# Fitting a minibinder to a 5'-3' exonuclease domain

How can a small protein cover greasy side chains while accommodating the charged groups beside them? Burying hydrocarbon is favorable, but stripping water from an unpartnered charge is costly. Our target, the 5'-3' exonuclease domain from Buchnera aphidicola subsp. Schizaphis graminum, poses this problem to a 94-residue minibinder across a surface of helices and loops.

Target sequence: IYPKEFIDLLALMGDSSDNIPGVPKIGIKTALFLLKKFSNIKNIYNNIEKIQSLPFRNAKNAAIQLKNYKKTAFLSYQLAKIKLDVPINITSEEITLKK

Starting binder: GLRTLDLWVIAYREDGRVAFGVLLVTPDDRIVGRARADEREALRLVRRIVRAAERSGSADPEAVLAQVRRLARAIRSGEEDFLWFSVPIEVPER

A model of the two together, with the target as the first chain:
Amino acid sequence: IYPKEFIDLLALMGDSSDNIPGVPKIGIKTALFLLKKFSNIKNIYNNIEKIQSLPFRNAKNAAIQLKNYKKTAFLSYQLAKIKLDVPINITSEEITLKK
Amino acid sequence: GLRTLDLWVIAYREDGRVAFGVLLVTPDDRIVGRARADEREALRLVRRIVRAAERSGSADPEAVLAQVRRLARAIRSGEEDFLWFSVPIEVPER
Repeated sequence: IYPKEFIDLLALMGDSSDNIPGVPKIGIKTALFLLKKFSNIKNIYNNIEKIQSLPFRNAKNAAIQLKNYKKTAFLSYQLAKIKLDVPINITSEEITLKK
Repeated sequence: GLRTLDLWVIAYREDGRVAFGVLLVTPDDRIVGRARADEREALRLVRRIVRAAERSGSADPEAVLAQVRRLARAIRSGEEDFLWFSVPIEVPER
């Protein structure tokens, strides 16, 4: 099994610009840590009871949020899968800084 | 005005090849830009972002691009399956 971690990352974090809800209060550092350890969202949930004791900041809160928003996480996975190939809309003009 | 974003570059394996996710993220972890790319596309995109965003608060653009290549090598060699780095940048508010 070779999970596509980028889709799973978006499913956890959400992306409000594309109406992907994600799991509330799960930020990029937490999501990357969980995916590094468990590989994909399915495995994260198969190991849900282990999450609260992992060595990262706010692991107990992350476990609570993941438990409370499981349906949302998998919905977000499907939404992110559909929208994965949307090009970045940020151009050099949009991020150009004077000086 | 200006705002700070974090440029996140995430490398992983997809269908036996190196793939990249490139994200622009606000300090409160909201995604404001994202793309999936191969190594060549990731290098081009990251170069554009870093050079356009002066005063990123990190190493020069060539140092950031060297990090992209380092991630690709780690994935290709099998040393890693999933890794990343981030760098702060400043961009105009929308």

All structures and outcomes here come from computed complexes and their scoring, not from measurement. Each variant makes replacements in the binder and is compared with the baseline, the best design so far.

## 1. Arg34→Trp/Arg36→Tyr/Val91→Trp/Pro92→Thr

Problem: What happens with Arg34→Trp/Arg36→Tyr in strand 3 and Val91→Trp/Pro92→Thr in strand 5?

Solution: Predicted binding is about the same, so the baseline stays. Position 34 trades salt bridges with target Asp15 and Asp18 for nonpolar contact with target Phe6, Leu84 and Ile88. Binder Tyr36 removes a positive charge near target Lys4, and binder Trp91 reaches target Ile95 and Lys99. The binder shifts, and gains may offset losses.

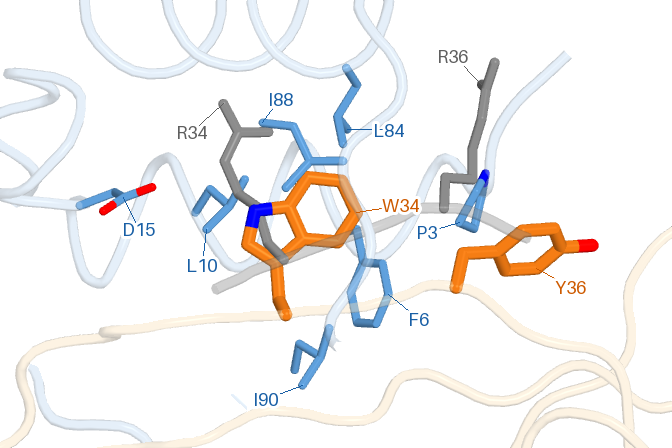
Arg34→Trp/Arg36→Tyr, with old side chains gray and new ones orange, beside target residues in blue, including Phe6, Asp15 and Leu84. Dashes in these pictures mark polar contacts in a single prediction; the text follows the consensus of the predictions, so the two can differ.

## 2. Trp8→Met/Ile49→Asp/Ala53→Ile/Glu80→Asp

Problem: How does Trp8→Met/Ile49→Asp/Ala53→Ile/Glu80→Asp fare, spanning strand 1, helix 1 and loops?

Solution: It is far less likely to bind, by the model, and is dropped. No reliable complex emerges. Plausibly, methionine cannot match the ring of binder Trp8 against target Ile28, Lys29 and Leu32, or shortening binder Glu80 breaks its salt bridge with target Lys36.

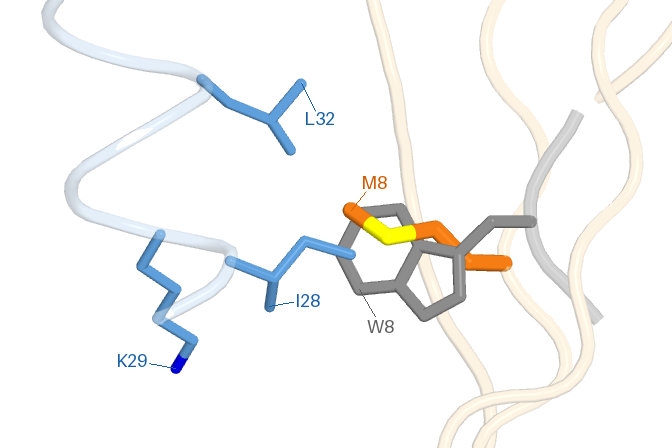
Trp8→Met beside target Ile28, Lys29 and Leu32.

## 3. Asp29→Phe/Ala35→Ser/Glu54→Tyr

Problem: What follows from Asp29→Phe/Ala35→Ser/Glu54→Tyr, in a loop, strand 3 and strand 4?

Solution: Predicted binding is much weaker, and the baseline stands. Originally, binder Asp29 rests against target Gly27, binder Ala35 grazes target Phe6 and Ile88, and binder Glu54 has no consistent partner. The variant cannot be placed reliably, and these modest contacts do not explain why.

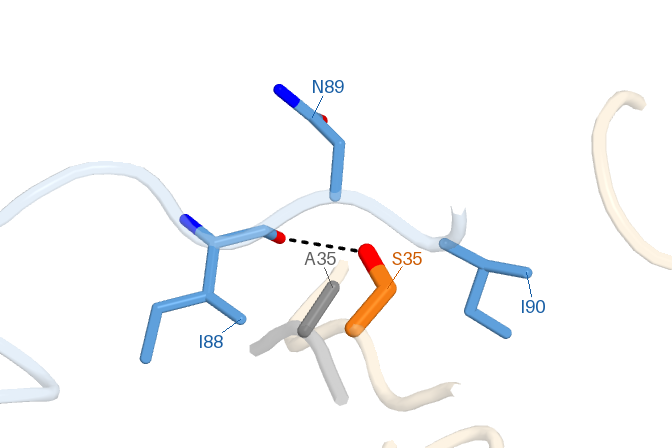
Ala35→Ser with target Ile88, Asn89 and Ile90.

## 4. Leu24→Val/Ile31→Pro/Trp84→Phe/Glu90→Ala

Problem: Do the smaller side chains of Leu24→Val/Ile31→Pro/Trp84→Phe/Glu90→Ala suit the site?

Solution: This is a far poorer predicted binder, with no dependable docking, and is set aside. In the baseline, loop residue Ile31 meets target Met13 and Asp15, while Trp84 in strand 5 covers target Leu32 and Lys36. Proline may distort the loop, or phenylalanine may cover too little.

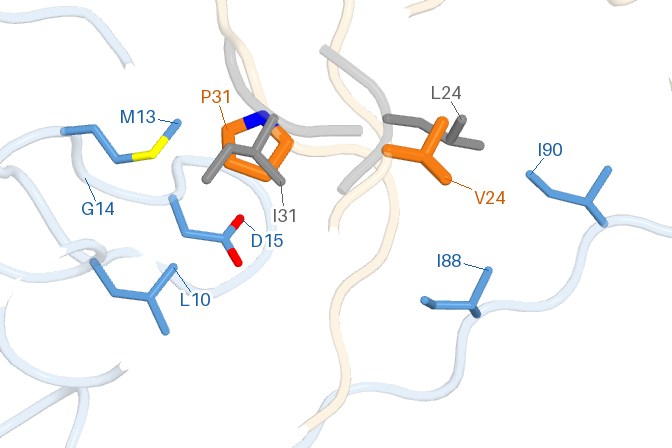
Ile31→Pro/Leu24→Val with target Met13, Asp15, Ile88 and Ile90.

## 5. Leu2→Pro/Asp29→Tyr/Ile31→Ser

Problem: What about Leu2→Pro in strand 1 with Asp29→Tyr/Ile31→Ser in that same loop?

Solution: The variant is greatly inferior by the score and is discarded. Its placement is uncertain, but small, polar serine seems ill suited to replace binder Ile31 against target Met13. The other replacements could also be responsible.

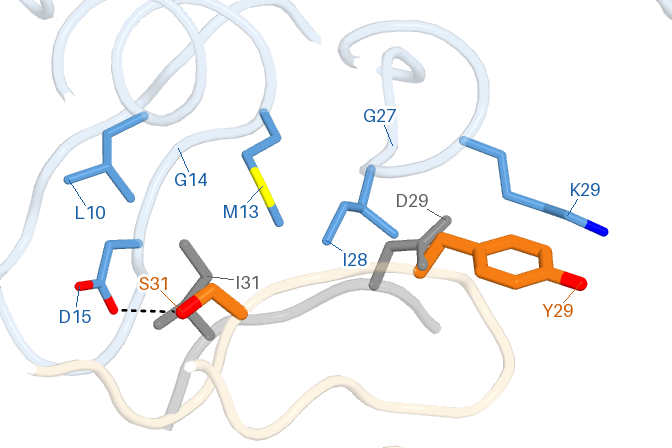
Ile31→Ser/Asp29→Tyr with target Met13, Asp15 and Gly27.

## 6. Trp8→Tyr/Arg36→Glu/Phe82→Leu

Problem: How does the binder respond to Trp8→Tyr/Arg36→Glu/Phe82→Leu in strands 1, 3 and 5?

Solution: Predicted binding is stronger, making this the baseline. Binder Tyr8 keeps target Ile28 and Leu32 but releases Lys29. Binder Leu82 retains contact with target Leu35 and a backbone hydrogen bond to target Lys36. Binder Glu36 still meets target Phe6, without arginine's like charge near target Lys4. That relief may help, although variant 1 offers it without net gain and no replacement is isolated here.

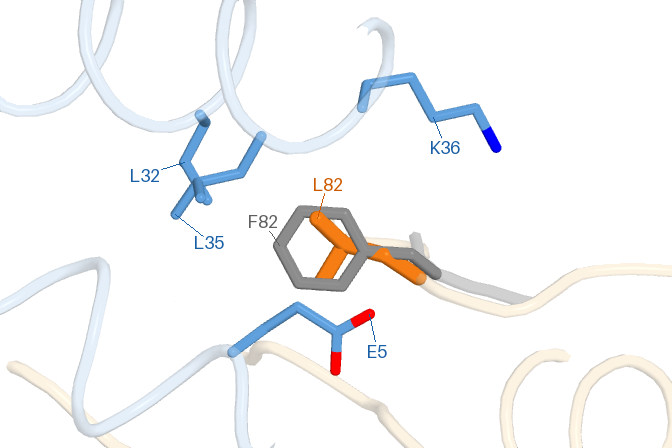
Phe82→Leu among target Glu5, Leu32, Leu35 and Lys36.

## 7. Ala52→Glu

Problem: What does a negative charge in helix 1, Ala52→Glu, do?

Solution: Predicted binding hardly moves, and alanine stays. Its faint contact with target Ile95 gives way to no lasting contact. The binder shifts, gaining salt bridges from its Arg3 to target Glu93 and Glu94 while losing contacts elsewhere, perhaps an even trade.

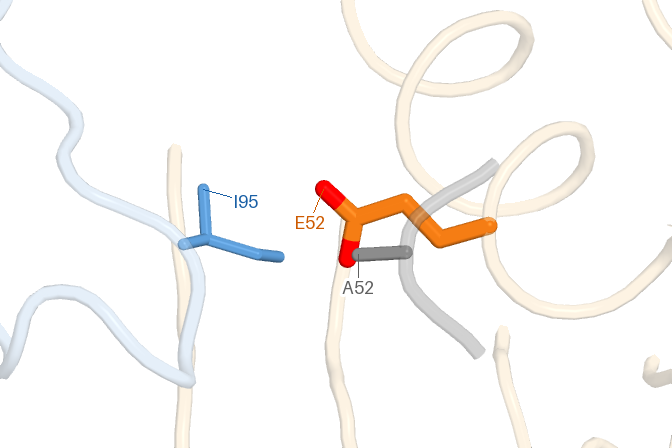
Ala52→Glu with target Ile95.

## 8. Tyr12→Trp/Val68→Ala/Trp84→Glu

Problem: Where does Tyr12→Trp/Val68→Ala/Trp84→Glu, in strand 1, helix 2 and strand 5, take us?

Solution: To a much poorer predicted binder, which is not kept. Without a trustworthy complex, we can only suspect position 84: glutamate lacks the broad ring that covers target Leu32 and Lys36. Binder Tyr12 also lies at the interface, against target Glu5 and Phe6.

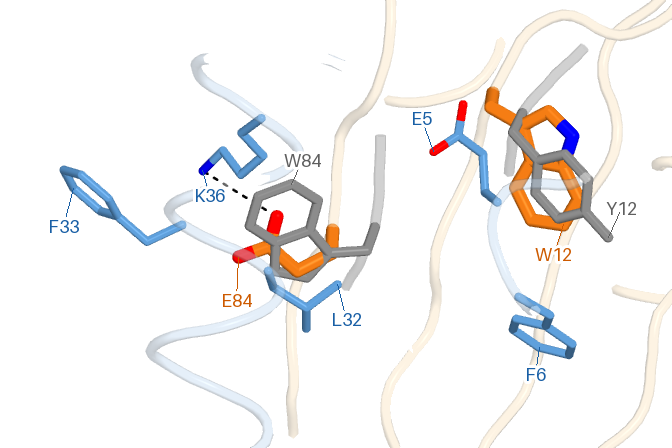
Trp84→Glu/Tyr12→Trp with target Glu5, Phe6, Leu32 and Lys36.

## 9. Arg34→Lys

Problem: Does exchanging one positive side chain for another, Arg34→Lys in strand 3, matter?

Solution: The variant is superior by the score and becomes the baseline. Lysine preserves the salt bridges to target Asp15 and Asp18 and the contact with target Leu10, while leaving target Phe6. The binder shifts; the slimmer tip may fit this acidic loop better, though the contacts alone do not explain the gain.

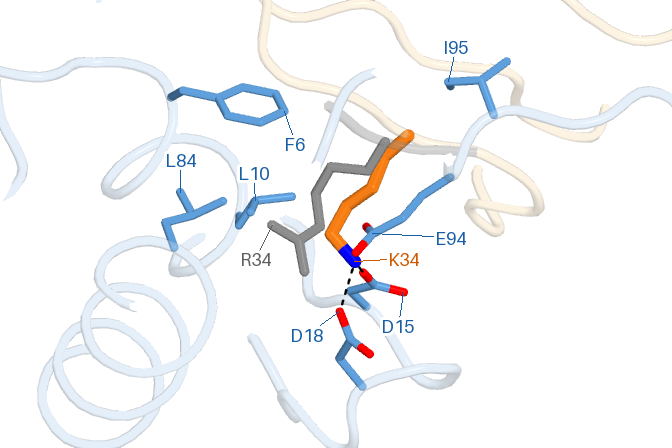
Arg34→Lys with target Phe6, Leu10, Asp15 and Asp18.

## 10. Glu36→Tyr

Problem: What if an acid in strand 3 becomes aromatic, through Glu36→Tyr?

Solution: The design is about as likely to bind, by the model, so glutamate remains. The ring adds target Pro3 and Leu84 to the existing Phe6 contact, but binder Lys34 leaves target Leu10, possibly cancelling the benefit.

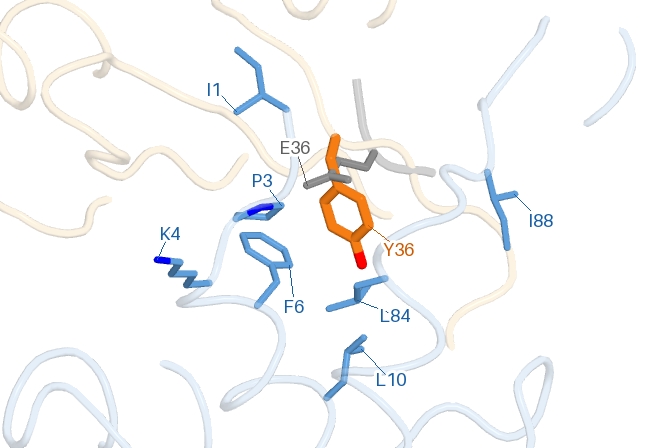
Glu36→Tyr with target Pro3, Phe6 and Leu84.

## 11. Ala52→Glu

Problem: Does Ala52→Glu behave differently with binder Lys34 in place?

Solution: Predicted binding is again level, and the baseline holds. Where alanine brushes target Leu97, glutamate lies against target Thr91, and binder Leu24 now reaches target Ile88 and Ile90. Added contacts need not improve a prediction.

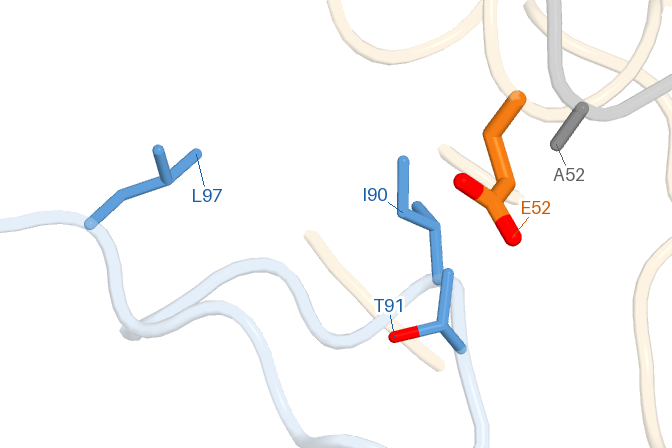
Ala52→Glu with target Ile90, Thr91 and Leu97.

## 12. Tyr12→Trp/Gly33→Ala/Ala52→Glu/Arg94→Gln

Problem: How does Tyr12→Trp/Gly33→Ala/Ala52→Glu/Arg94→Gln compare, reaching from strand 1 to the binder's tail?

Solution: It roughly ties by the score and is not adopted. Binder Trp12 keeps target Glu5 and Phe6, adds target Tyr2 and Pro3, and hydrogen-bonds to that tyrosine's backbone. Binder Glu52 meets target Thr96, while binder Ala33 and Gln94 only skim the surface. Tryptophan thus seems tolerated at 12, strengthening our suspicion of position 84 in variant 8.

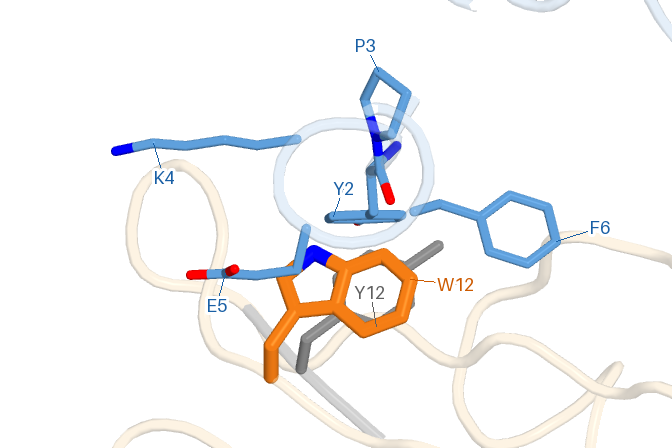
Tyr12→Trp with target Tyr2, Pro3, Glu5 and Phe6.

## 13. Tyr8→Trp/Glu36→His/Trp84→Phe/Glu93→Arg

Problem: What comes of Tyr8→Trp/Glu36→His/Trp84→Phe in the strands, plus Glu93→Arg in the tail?

Solution: Predicted binding is far weaker, so nothing carries forward. Binder Trp8 regains target Lys29 and binder His36 adds target Leu84, but binder Phe84 loses target Lys36. Binder Arg93 finds no stable partner. The smaller ring at 84, shared with variant 4, is a plausible but unproven cause.

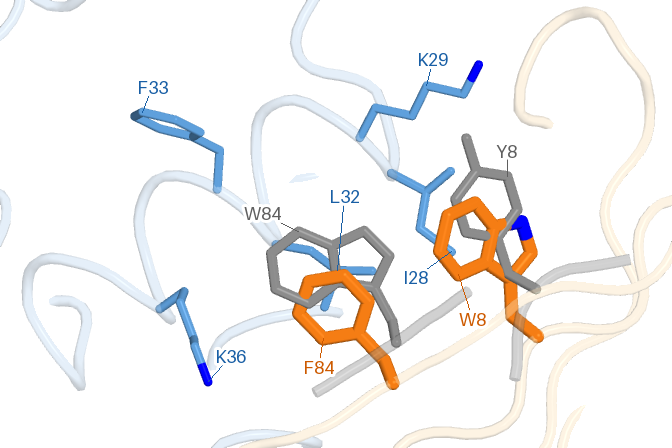
Tyr8→Trp/Trp84→Phe with target Ile28, Lys29, Leu32 and Lys36.

## 14. Tyr12→Trp/Gly33→Ala/Glu36→Tyr/Ala52→Glu

Problem: What do the familiar replacements Tyr12→Trp/Gly33→Ala/Glu36→Tyr/Ala52→Glu do together?

Solution: They give a slightly better predicted binder, our new baseline. In strand 3, binder Ala33 contacts target Ile90 and Glu94, where glycine has no regular partner, and binder Glu52 settles against target Ile95. Binder Trp12 and Tyr36 both stay on target Phe6. Since each replacement also appears in a neutral variant, the small gain probably depends on the combination.

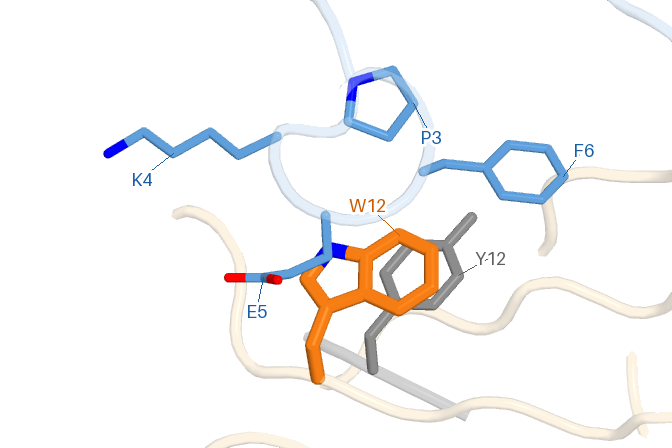
Tyr12→Trp with target Pro3, Lys4, Glu5 and Phe6.

## 15. Arg3→Leu/Leu23→Ile/Ile49→Phe/Glu93→Thr

Problem: How does a less charged binder, carrying Arg3→Leu/Leu23→Ile/Ile49→Phe/Glu93→Thr, perform?

Solution: It is less likely to bind, by the model, and is not retained. Binder Ile23 in strand 2 keeps target Phe6 and adds target Ile28. However, position 3 moves from target Leu97 to Lys98, and position 49 from target Ile95 to Ile90. Strand 3 loses target Ile88, Asn89 and Glu94, suggesting a disturbed fit there.

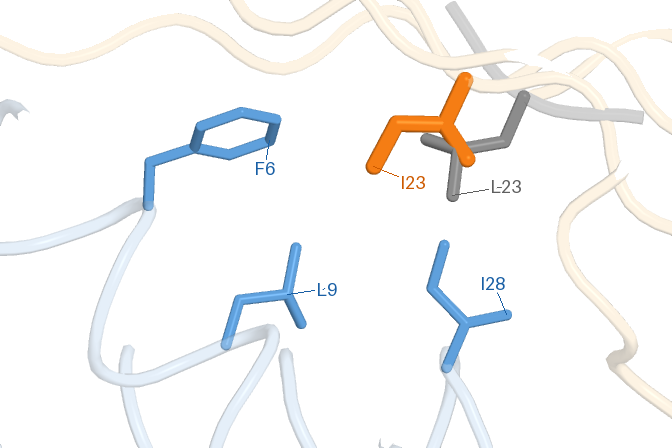
Leu23→Ile with target Phe6, Leu9 and Ile28.

## What the target wants

Variant 14 is the overall best, a far better predicted binder than the start, with a confidently modelled interface. It carries Trp8→Tyr/Tyr12→Trp/Gly33→Ala/Arg34→Lys/Arg36→Tyr/Ala52→Glu/Phe82→Leu.

Final binder: GLRTLDLYVIAWREDGRVAFGVLLVTPDDRIVAKAYADEREALRLVRRIVREAERSGSADPEAVLAQVRRLARAIRSGEEDLLWFSVPIEVPER

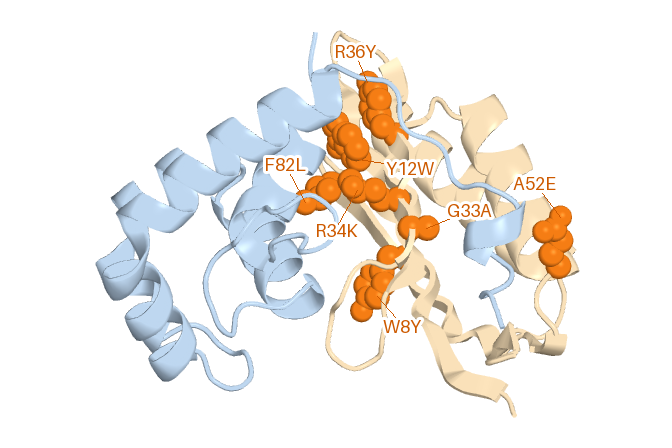
The final complex, with the target pale blue, the binder pale orange and side chains that differ from the start as orange spheres.

The predictions favor binder Tyr8, Leu82 and Trp84 covering the target's helical Ile28, Leu32, Leu35 and Lys36, with binder Glu80 pairing with that lysine. Around target Phe6, they accept tyrosine or tryptophan at binder position 12 and glutamate or tyrosine at 36. Facing target Asp15 and Asp18, they prefer lysine to arginine at 34, the only gain traced to a single replacement. Small binder residues Ala33 and Ala35, together with helix 1, accommodate target Ile90 and Ile95.

The predictions disfavor variants that replace binder Trp84, Ile31 or Ile49, or put an aromatic ring at 29, although each of these warnings rests on replacements made alongside others.